User: The surface this nanobody covers is mainly a helical face of a zinc-ribbon domain-containing protein, where hydrophobic side chains lie among charged ones.

Target: MNEIKDKILKALYLLENEKEKFSDEKFLKYCETVKTNIIKAFKERNLTKDEAKPLLNRVNKLLDLSEKKTITYEEDTKICPNCSTKNRANANFCRKCGHSLK

Starting nanobody: QVQLQESGGGLVQAGGSLRLSCAASGSTSSINRMGWYRQAPGKEREFVAGINIFDDTKYADSVKGRFTISRDNDTVYLQMNSLKPEDTAVYYCAASLRYYGYGLGYIDYWGQGTQVTVSS

Folding the sequences together gives this model.
Amino acid sequence: MNEIKDKILKALYLLENEKEKFSDEKFLKYCETVKTNIIKAFKERNLTKDEAKPLLNRVNKLLDLSEKKTITYEEDTKICPNCSTKNRANANFCRKCGHSLK
Amino acid sequence: QVQLQESGGGLVQAGGSLRLSCAASGSTSSINRMGWYRQAPGKEREFVAGINIFDDTKYADSVKGRFTISRDNDTVYLQMNSLKPEDTAVYYCAASLRYYGYGLGYIDYWGQGTQVTVSS
Repeated sequence: MNEIKDKILKALYLLENEKEKFSDEKFLKYCETVKTNIIKAFKERNLTKDEAKPLLNRVNKLLDLSEKKTITYEEDTKICPNCSTKNRANANFCRKCGHSLK
Repeated sequence: QVQLQESGGGLVQAGGSLRLSCAASGSTSSINRMGWYRQAPGKEREFVAGINIFDDTKYADSVKGRFTISRDNDTVYLQMNSLKPEDTAVYYCAASLRYYGYGLGYIDYWGQGTQVTVSS
């Protein structure tokens, strides 16, 4: 349905172009909400694959930038002693090599 | 939170087949990718196969042509054919909420694992 796609497009525009109007916490929350709505719309067949993929790529790019900021500020990360990959602080196994991080 | 439950492991003769299942429950709407890792005794956990919500798949080179990942809603399957003794490992279901990284990217949830043993 075009109405659902239009709402998602408007939300992405705001997040991409008016980021300064959001606190870091609020920005992350809205990005997560938009992502959930895209996935739900695809699963409910309100978006086609060709419609959903570009939208999901856009919001994931925003989330990746937000996650990099979090890692840069050193909260909730740890370094794998085997391959030097950064992981979340509560991770039990490295996301790249599977090495124990307990 | 998300819970992952594997099933389908066991003992099989070389050349045989097994099918693993992983059912995700809880707050599953945010899952971007699901897949399988495996860990043999004395070795590091390695990526096996992954699938996203669009059914795009990725495989480790060592299993291409023998293993097939598929998905039905929040349940992911790994069909393992032409099994070899070197496929012996604990197989872990994994789920990623983020796009970042190789394989499945950051792994947010791991299952408890299911043993696969391939005898000669």

How should I read the trials?

Reply: Every structure and effect on binding comes from computation, with nothing measured. Numbering is sequential along each chain, not an antibody scheme. Each substitution is in the binder, and each trial builds on and is compared with the reference, the best design so far.

User: Binder Asn32, in CDR1, grazes target Lys35, Leu56 and Asn60. Does N32L compromise recognition?

Reply: No, predicted recognition improves greatly, and this becomes the reference. Leucine packs against target Lys35, Ile39 and Leu56, a greasy patch that probably suits it better than a polar amide.

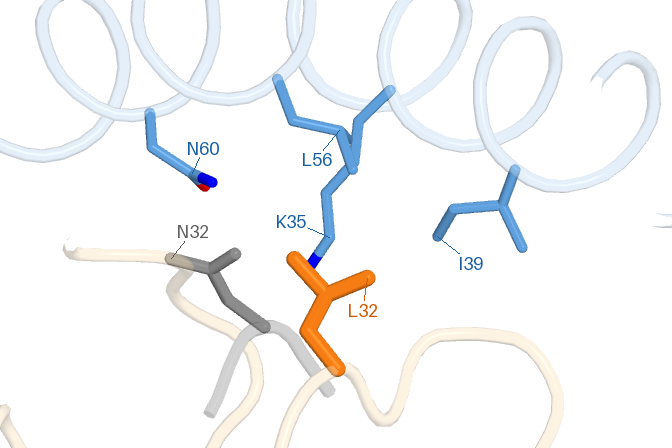
N32L (old side chain gray, new orange) with target Lys35, Ile39, Leu56 and Asn60 (blue). Throughout, dashed lines are the polar contacts of just the one model drawn; the discussion ignores those that don't recur across predictions.

User: Binder Tyr99, in CDR3, rests on target Lys53, Leu56 and Asn57. Would the Y99S variant be expected to bind less well?

Reply: Yes, weaker binding is predicted, so Tyr99 stays. Serine only brushes target Asn60 and seems too small to cover the ring's footprint.

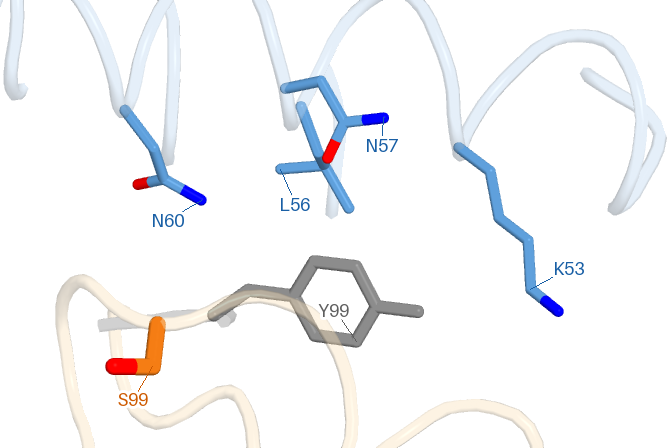
Y99S with target Lys53, Leu56, Asn57 and Asn60.

User: In CDR3, Tyr100 skims target Asp64, Leu104 skims target Lys96, and Tyr102 has no steady contact. Say whether Y100S+Y102N+L104E raises predicted binding.

Reply: It does in the prediction, and all three are carried forward. Ser100 grazes target Asn60, the other two have no steady partner, and binder Ile53 gains contact with target Phe42. These contacts don't clearly explain the gain or single out a substitution.

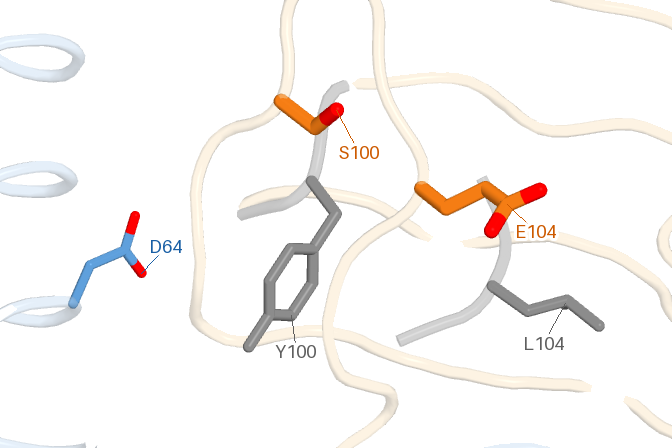
Y100S and L104E with target Asp64.

User: In CDR3, Arg98 forms salt bridges with target Asp64 and Glu67, hydrogen-bonds to Asn60 and packs on Leu63. Binder Tyr106 lies against target Arg95, which binder Ile107 grazes. Does R98Y+Y106G+I107L improve complementarity?

Reply: No, modelled binding worsens sharply, and the reference stands. The binder shifts, bringing its Tyr98 and Asp108 against target Arg88. Losing the arginine's salt bridges may unmoor it, though three positions change together.

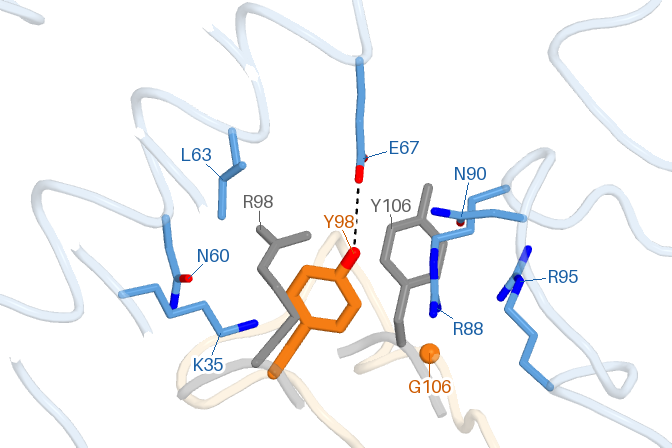
R98Y and Y106G with target residues including Asn60, Leu63, Glu67, Arg88 and Arg95.

User: Suppose S30Y+R98N+Y106Q were introduced, where CDR1's Ser30 grazes target Thr36 and Ile39, and binder Arg98 and Tyr106 sit as before. What would happen?

Reply: Predicted binding would weaken greatly, so none is kept. Tyr30 packs on target Thr36 and Gln106 hydrogen-bonds to target Glu67, but Asn98 makes only glancing contacts. A short, neutral amide probably cannot replace arginine beside two acids.

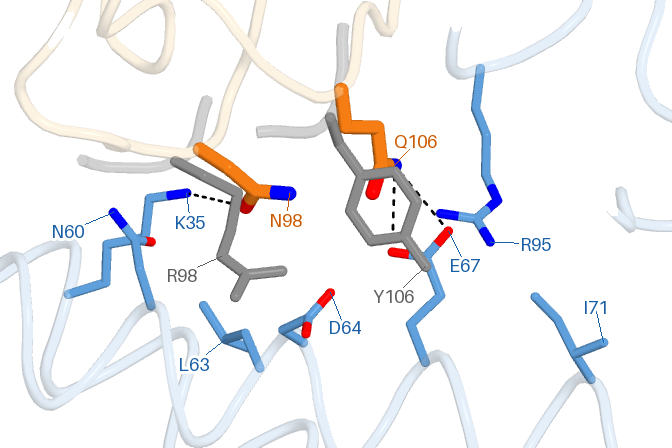
R98N and Y106Q with target residues including Asn60, Leu63, Asp64, Glu67 and Arg95.

User: CDR1's Ser29 brushes target Ile39 and Lys43, and binder Tyr106 still lies on target Arg95. Does S29G+Y106E compromise recognition?

Reply: No, computed recognition improves, making this the reference. Gly29 grazes target Ile39, binder Ile53 now packs on that residue, and Glu106 has no steady contact. The source of the gain is unclear, but Tyr106 looks dispensable, which points toward Arg98 in the previous two losses.

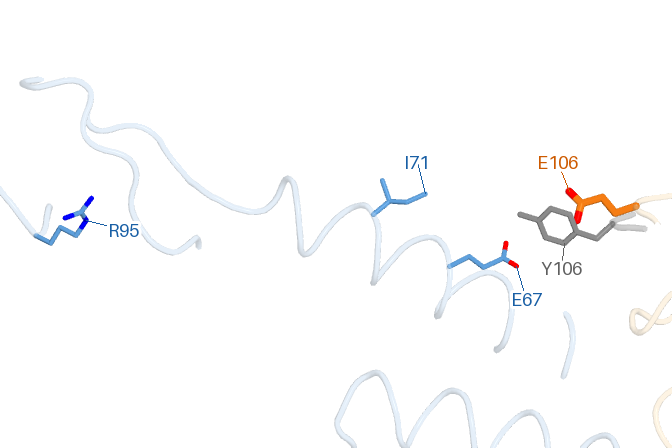
Y106E with target Glu67, Ile71 and Arg95.

User: Binder Asp56, in CDR2, forms a salt bridge with target Lys53. Would weaker binding be expected from D56L?

Reply: Yes, much weaker binding is predicted, and Asp56 stays. Leucine hardly reaches target Lys53, and binder Tyr99 also loses its packing there. The charge pair may hold the lysine where the ring can rest on it.

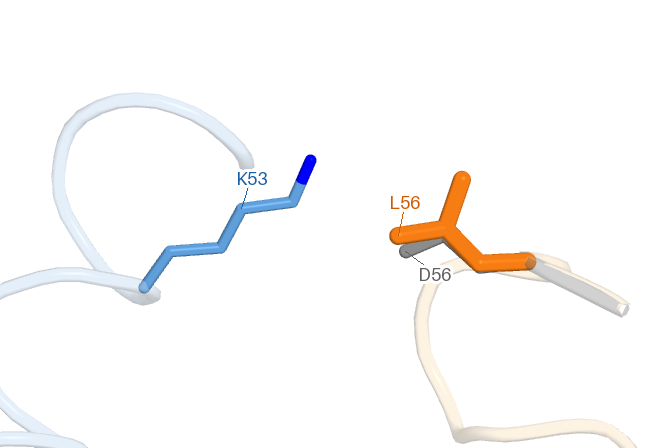
D56L with target Lys53, the old binder laid onto the new pose.

User: In CDR3, Leu97 makes a backbone hydrogen bond with target Lys35, while Gly105 has no steady contact. Say whether L97R+G105D raises predicted binding.

Reply: It doesn't; it lowers predicted binding steeply, and neither is kept. Arg97 retains the backbone bond and pairs with target Glu32, while Asp105 finds no steady partner. Binder Glu106 ends up near target Asp64, a possible repulsion, and binder Ser30, Ile53 and Arg98 each lose a contact.

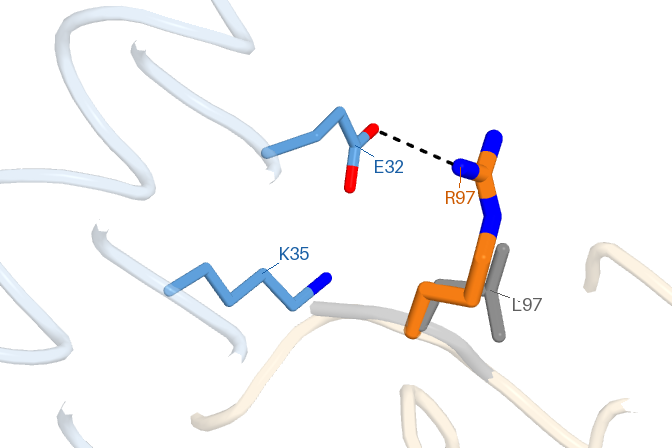
L97R with target Glu32 and Lys35, the old binder laid onto the new pose.

User: CDR2's Phe54 nestles among target Phe42, Lys49, Ala52, Lys53 and Leu56. Binder Tyr99 packs as before and has a backbone hydrogen bond with target Asn60. Does F54Y+Y99F improve complementarity?

Reply: No, modelled binding is far worse, so both originals stay. Tyr54 loses target Ala52 and Leu56, Phe99 merely brushes target Asn60, and binder Asp56 loses its salt bridge. Adding a hydroxyl in a hydrophobic pocket or removing one beside polar residues could each be responsible.

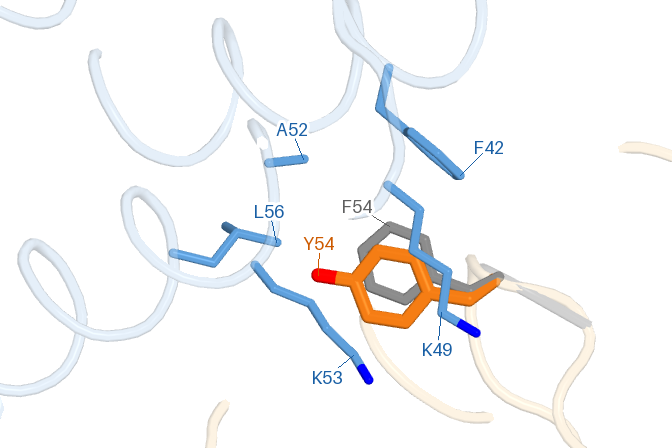
F54Y with target Phe42, Lys49, Ala52, Lys53 and Leu56, the old binder laid onto the new pose.

User: Suppose D56Y+Y99L replaced the binder's two partners of target Lys53. What would happen?

Reply: Binding would be expected to weaken greatly, and the reference stands. Tyr56 packs against and hydrogen-bonds to target Lys49, but the salt bridge is gone, and Leu99 only skims the tyrosine's former site. Both losses plausibly contribute.

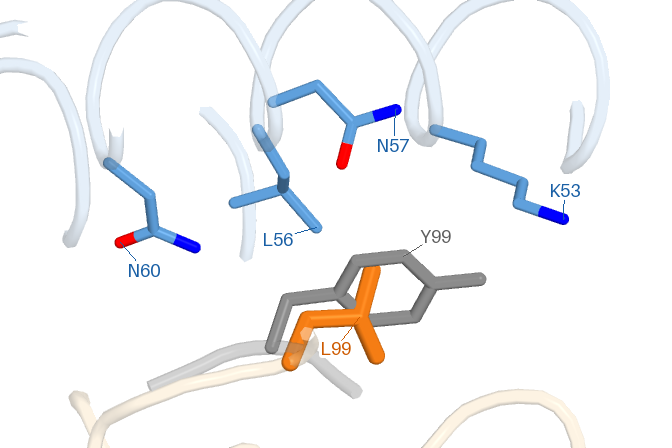
Y99L with target Lys53, Leu56, Asn57 and Asn60, the old binder laid onto the new pose.

User: Back to binder Leu97 and its backbone bond with target Lys35. Does L97R alone compromise recognition?

Reply: No, predicted recognition is about the same, and Leu97 stays. The backbone bond persists, and a salt bridge to target Glu32 is perhaps offset by the nearby positive charge of Lys35. The earlier drop therefore seems due to G105D or the combination.

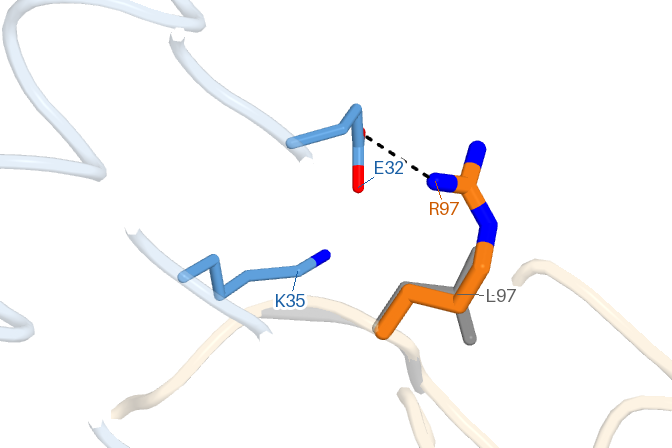
L97R with target Glu32 and Lys35, the old binder laid onto the new pose.

User: Binder Leu32 lies on target Lys35, Ile39 and Leu56, and binder Phe54 and Tyr99 flank the same leucine. Would the L32M+F54T+Y99G variant be expected to bind less well?

Reply: Yes, far weaker binding is predicted, so none is kept. The variant has no reliable placement, leaving no contacts to read. Removing two rings at once probably strips away too much packing.

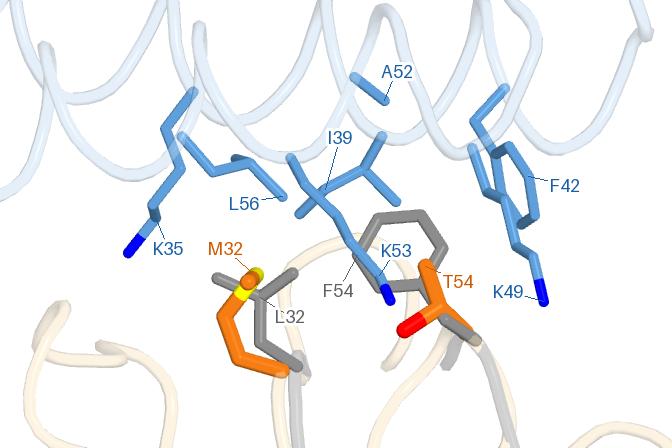
F54T and L32M with target residues including Ile39, Phe42 and Leu56, the variant laid onto the earlier design's pose.

User: Binder Phe54 occupies the pocket between target Phe42 and Leu56. Say whether F54L raises predicted binding.

Reply: It doesn't; computed binding falls sharply, and Phe54 stays. Leucine keeps most neighbours but misses target Ala52, and binder Leu32 loses target Leu56. Hydrophobicity alone seems insufficient without the ring's size and shape.

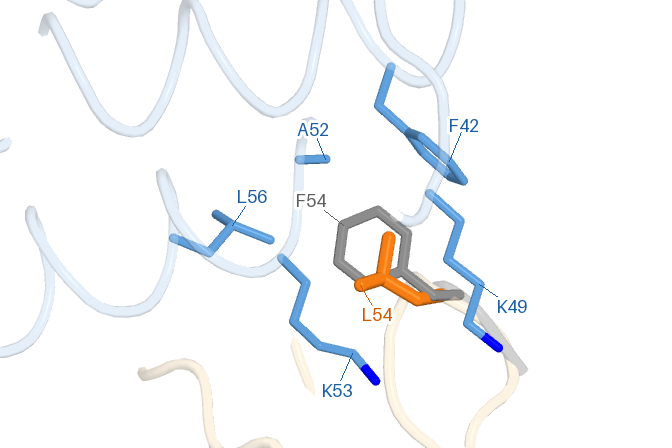
F54L with target Phe42, Lys49, Ala52, Lys53 and Leu56, the old binder laid onto the new pose.

User: Binder Leu32 and CDR2's Ile53 both pack on target Ile39. Does L32D+I53T improve complementarity?

Reply: No, predicted binding worsens greatly, and the reference stands. Asp32 forms a salt bridge with target Lys35 and a hydrogen bond with Asn60, while Thr53 packs on target Ile39 and Phe42. These apparently cannot make up for uncovering the hydrophobic patch, and binder Tyr99 also slips off target Lys53 and Leu56.

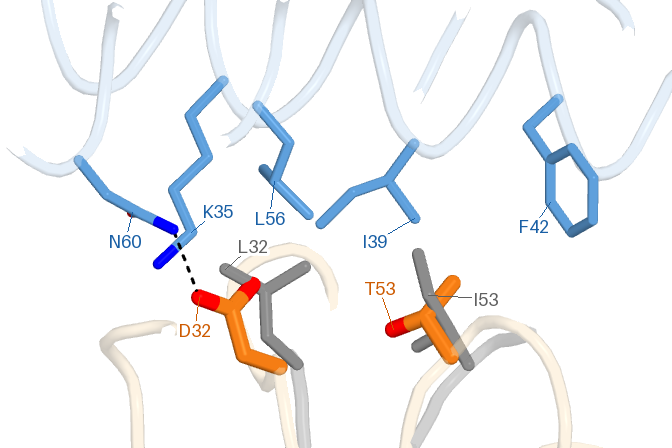
L32D and I53T with target Lys35, Ile39, Phe42, Leu56 and Asn60, the old binder laid onto the new pose.

User: Binder Ile53 touches target Ile39, and binder Arg98 engages target Leu63, Asp64 and Glu67. Suppose I53V+R98N were introduced. What would happen?

Reply: Modelled binding would weaken greatly, so neither is kept. Val53 only brushes target Phe42, and Asn98 grazes target Lys35 and Asn60. The lost salt bridges are a likely cause, although Arg98 is never changed alone.

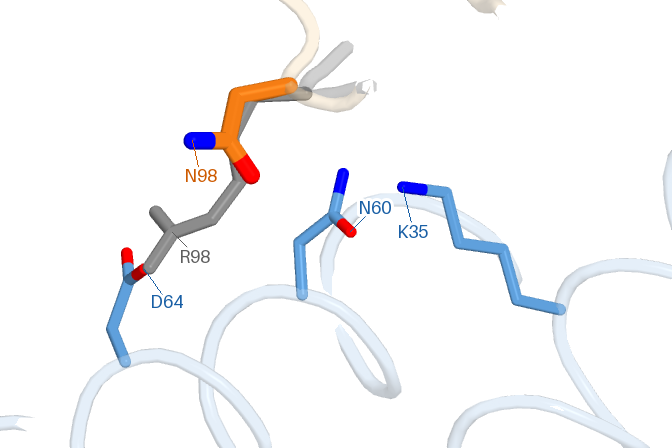
R98N with target Lys35, Asn60 and Asp64, the old binder laid onto the new pose.

User: Binder Tyr99 covers target Lys53, Leu56 and Asn57, with its backbone bonded to Asn60. Does Y99T compromise recognition?

Reply: Yes, predicted recognition is badly compromised, and Tyr99 stays. Threonine just skims target Asn57 and Asn60, and binder Arg98 loses target Leu63. Like serine, it seems too short to span the site.

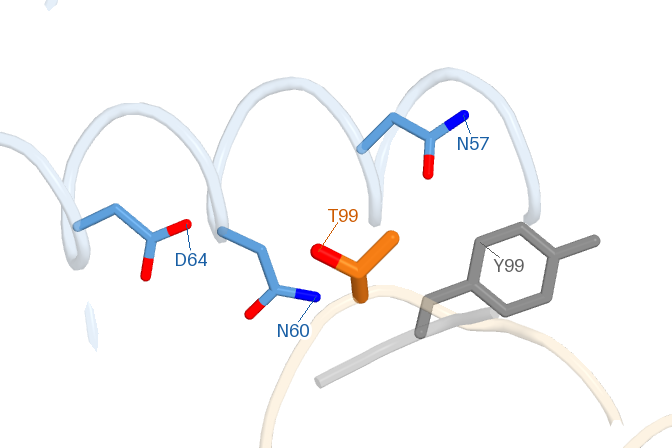
Y99T with target Asn57, Asn60 and Asp64, the old binder laid onto the new pose.

User: Which design is best overall, and what does this target want?

Reply: The best carries S29G+N32L+Y100S+Y102N+L104E+Y106E. It is predicted to bind far better than the start, with moderate confidence in the interface.

Final nanobody: QVQLQESGGGLVQAGGSLRLSCAASGSTGSILRMGWYRQAPGKEREFVAGINIFDDTKYADSVKGRFTISRDNDTVYLQMNSLKPEDTAVYYCAASLRYSGNGEGEIDYWGQGTQVTVSS

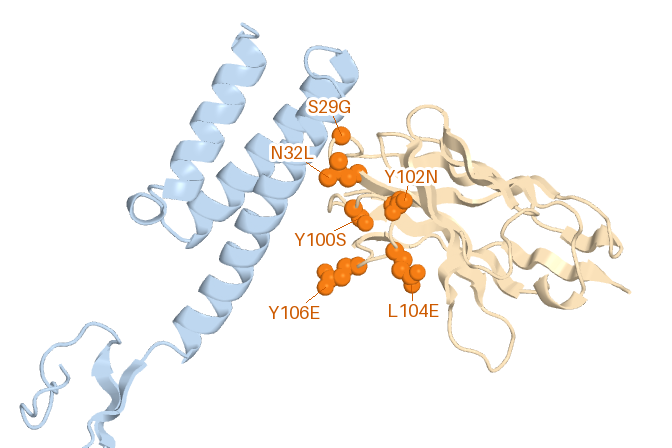
The whole final complex, target pale blue and binder pale orange, with side chains that differ from the start as orange spheres.

The predictions favor a hydrophobic centre around target Ile39, Phe42 and Leu56: leucine at binder position 32, phenylalanine at 54 and tyrosine at 99, with Ile53 alongside. At the edges they favor matched charges, binder Asp56 against target Lys53 and binder Arg98 against target Asp64 and Glu67. Binder position 97 bonds through its backbone and tolerates arginine, while 100, 102, 104 and 106 accept polar residues.

They disfavor shrinking the rings at binder positions 54 and 99, placing polar residues at 32, and giving up the salt bridges from 56 and 98. Aspartate at 105 is also suspect, and a new salt bridge does not by itself bring better predicted binding.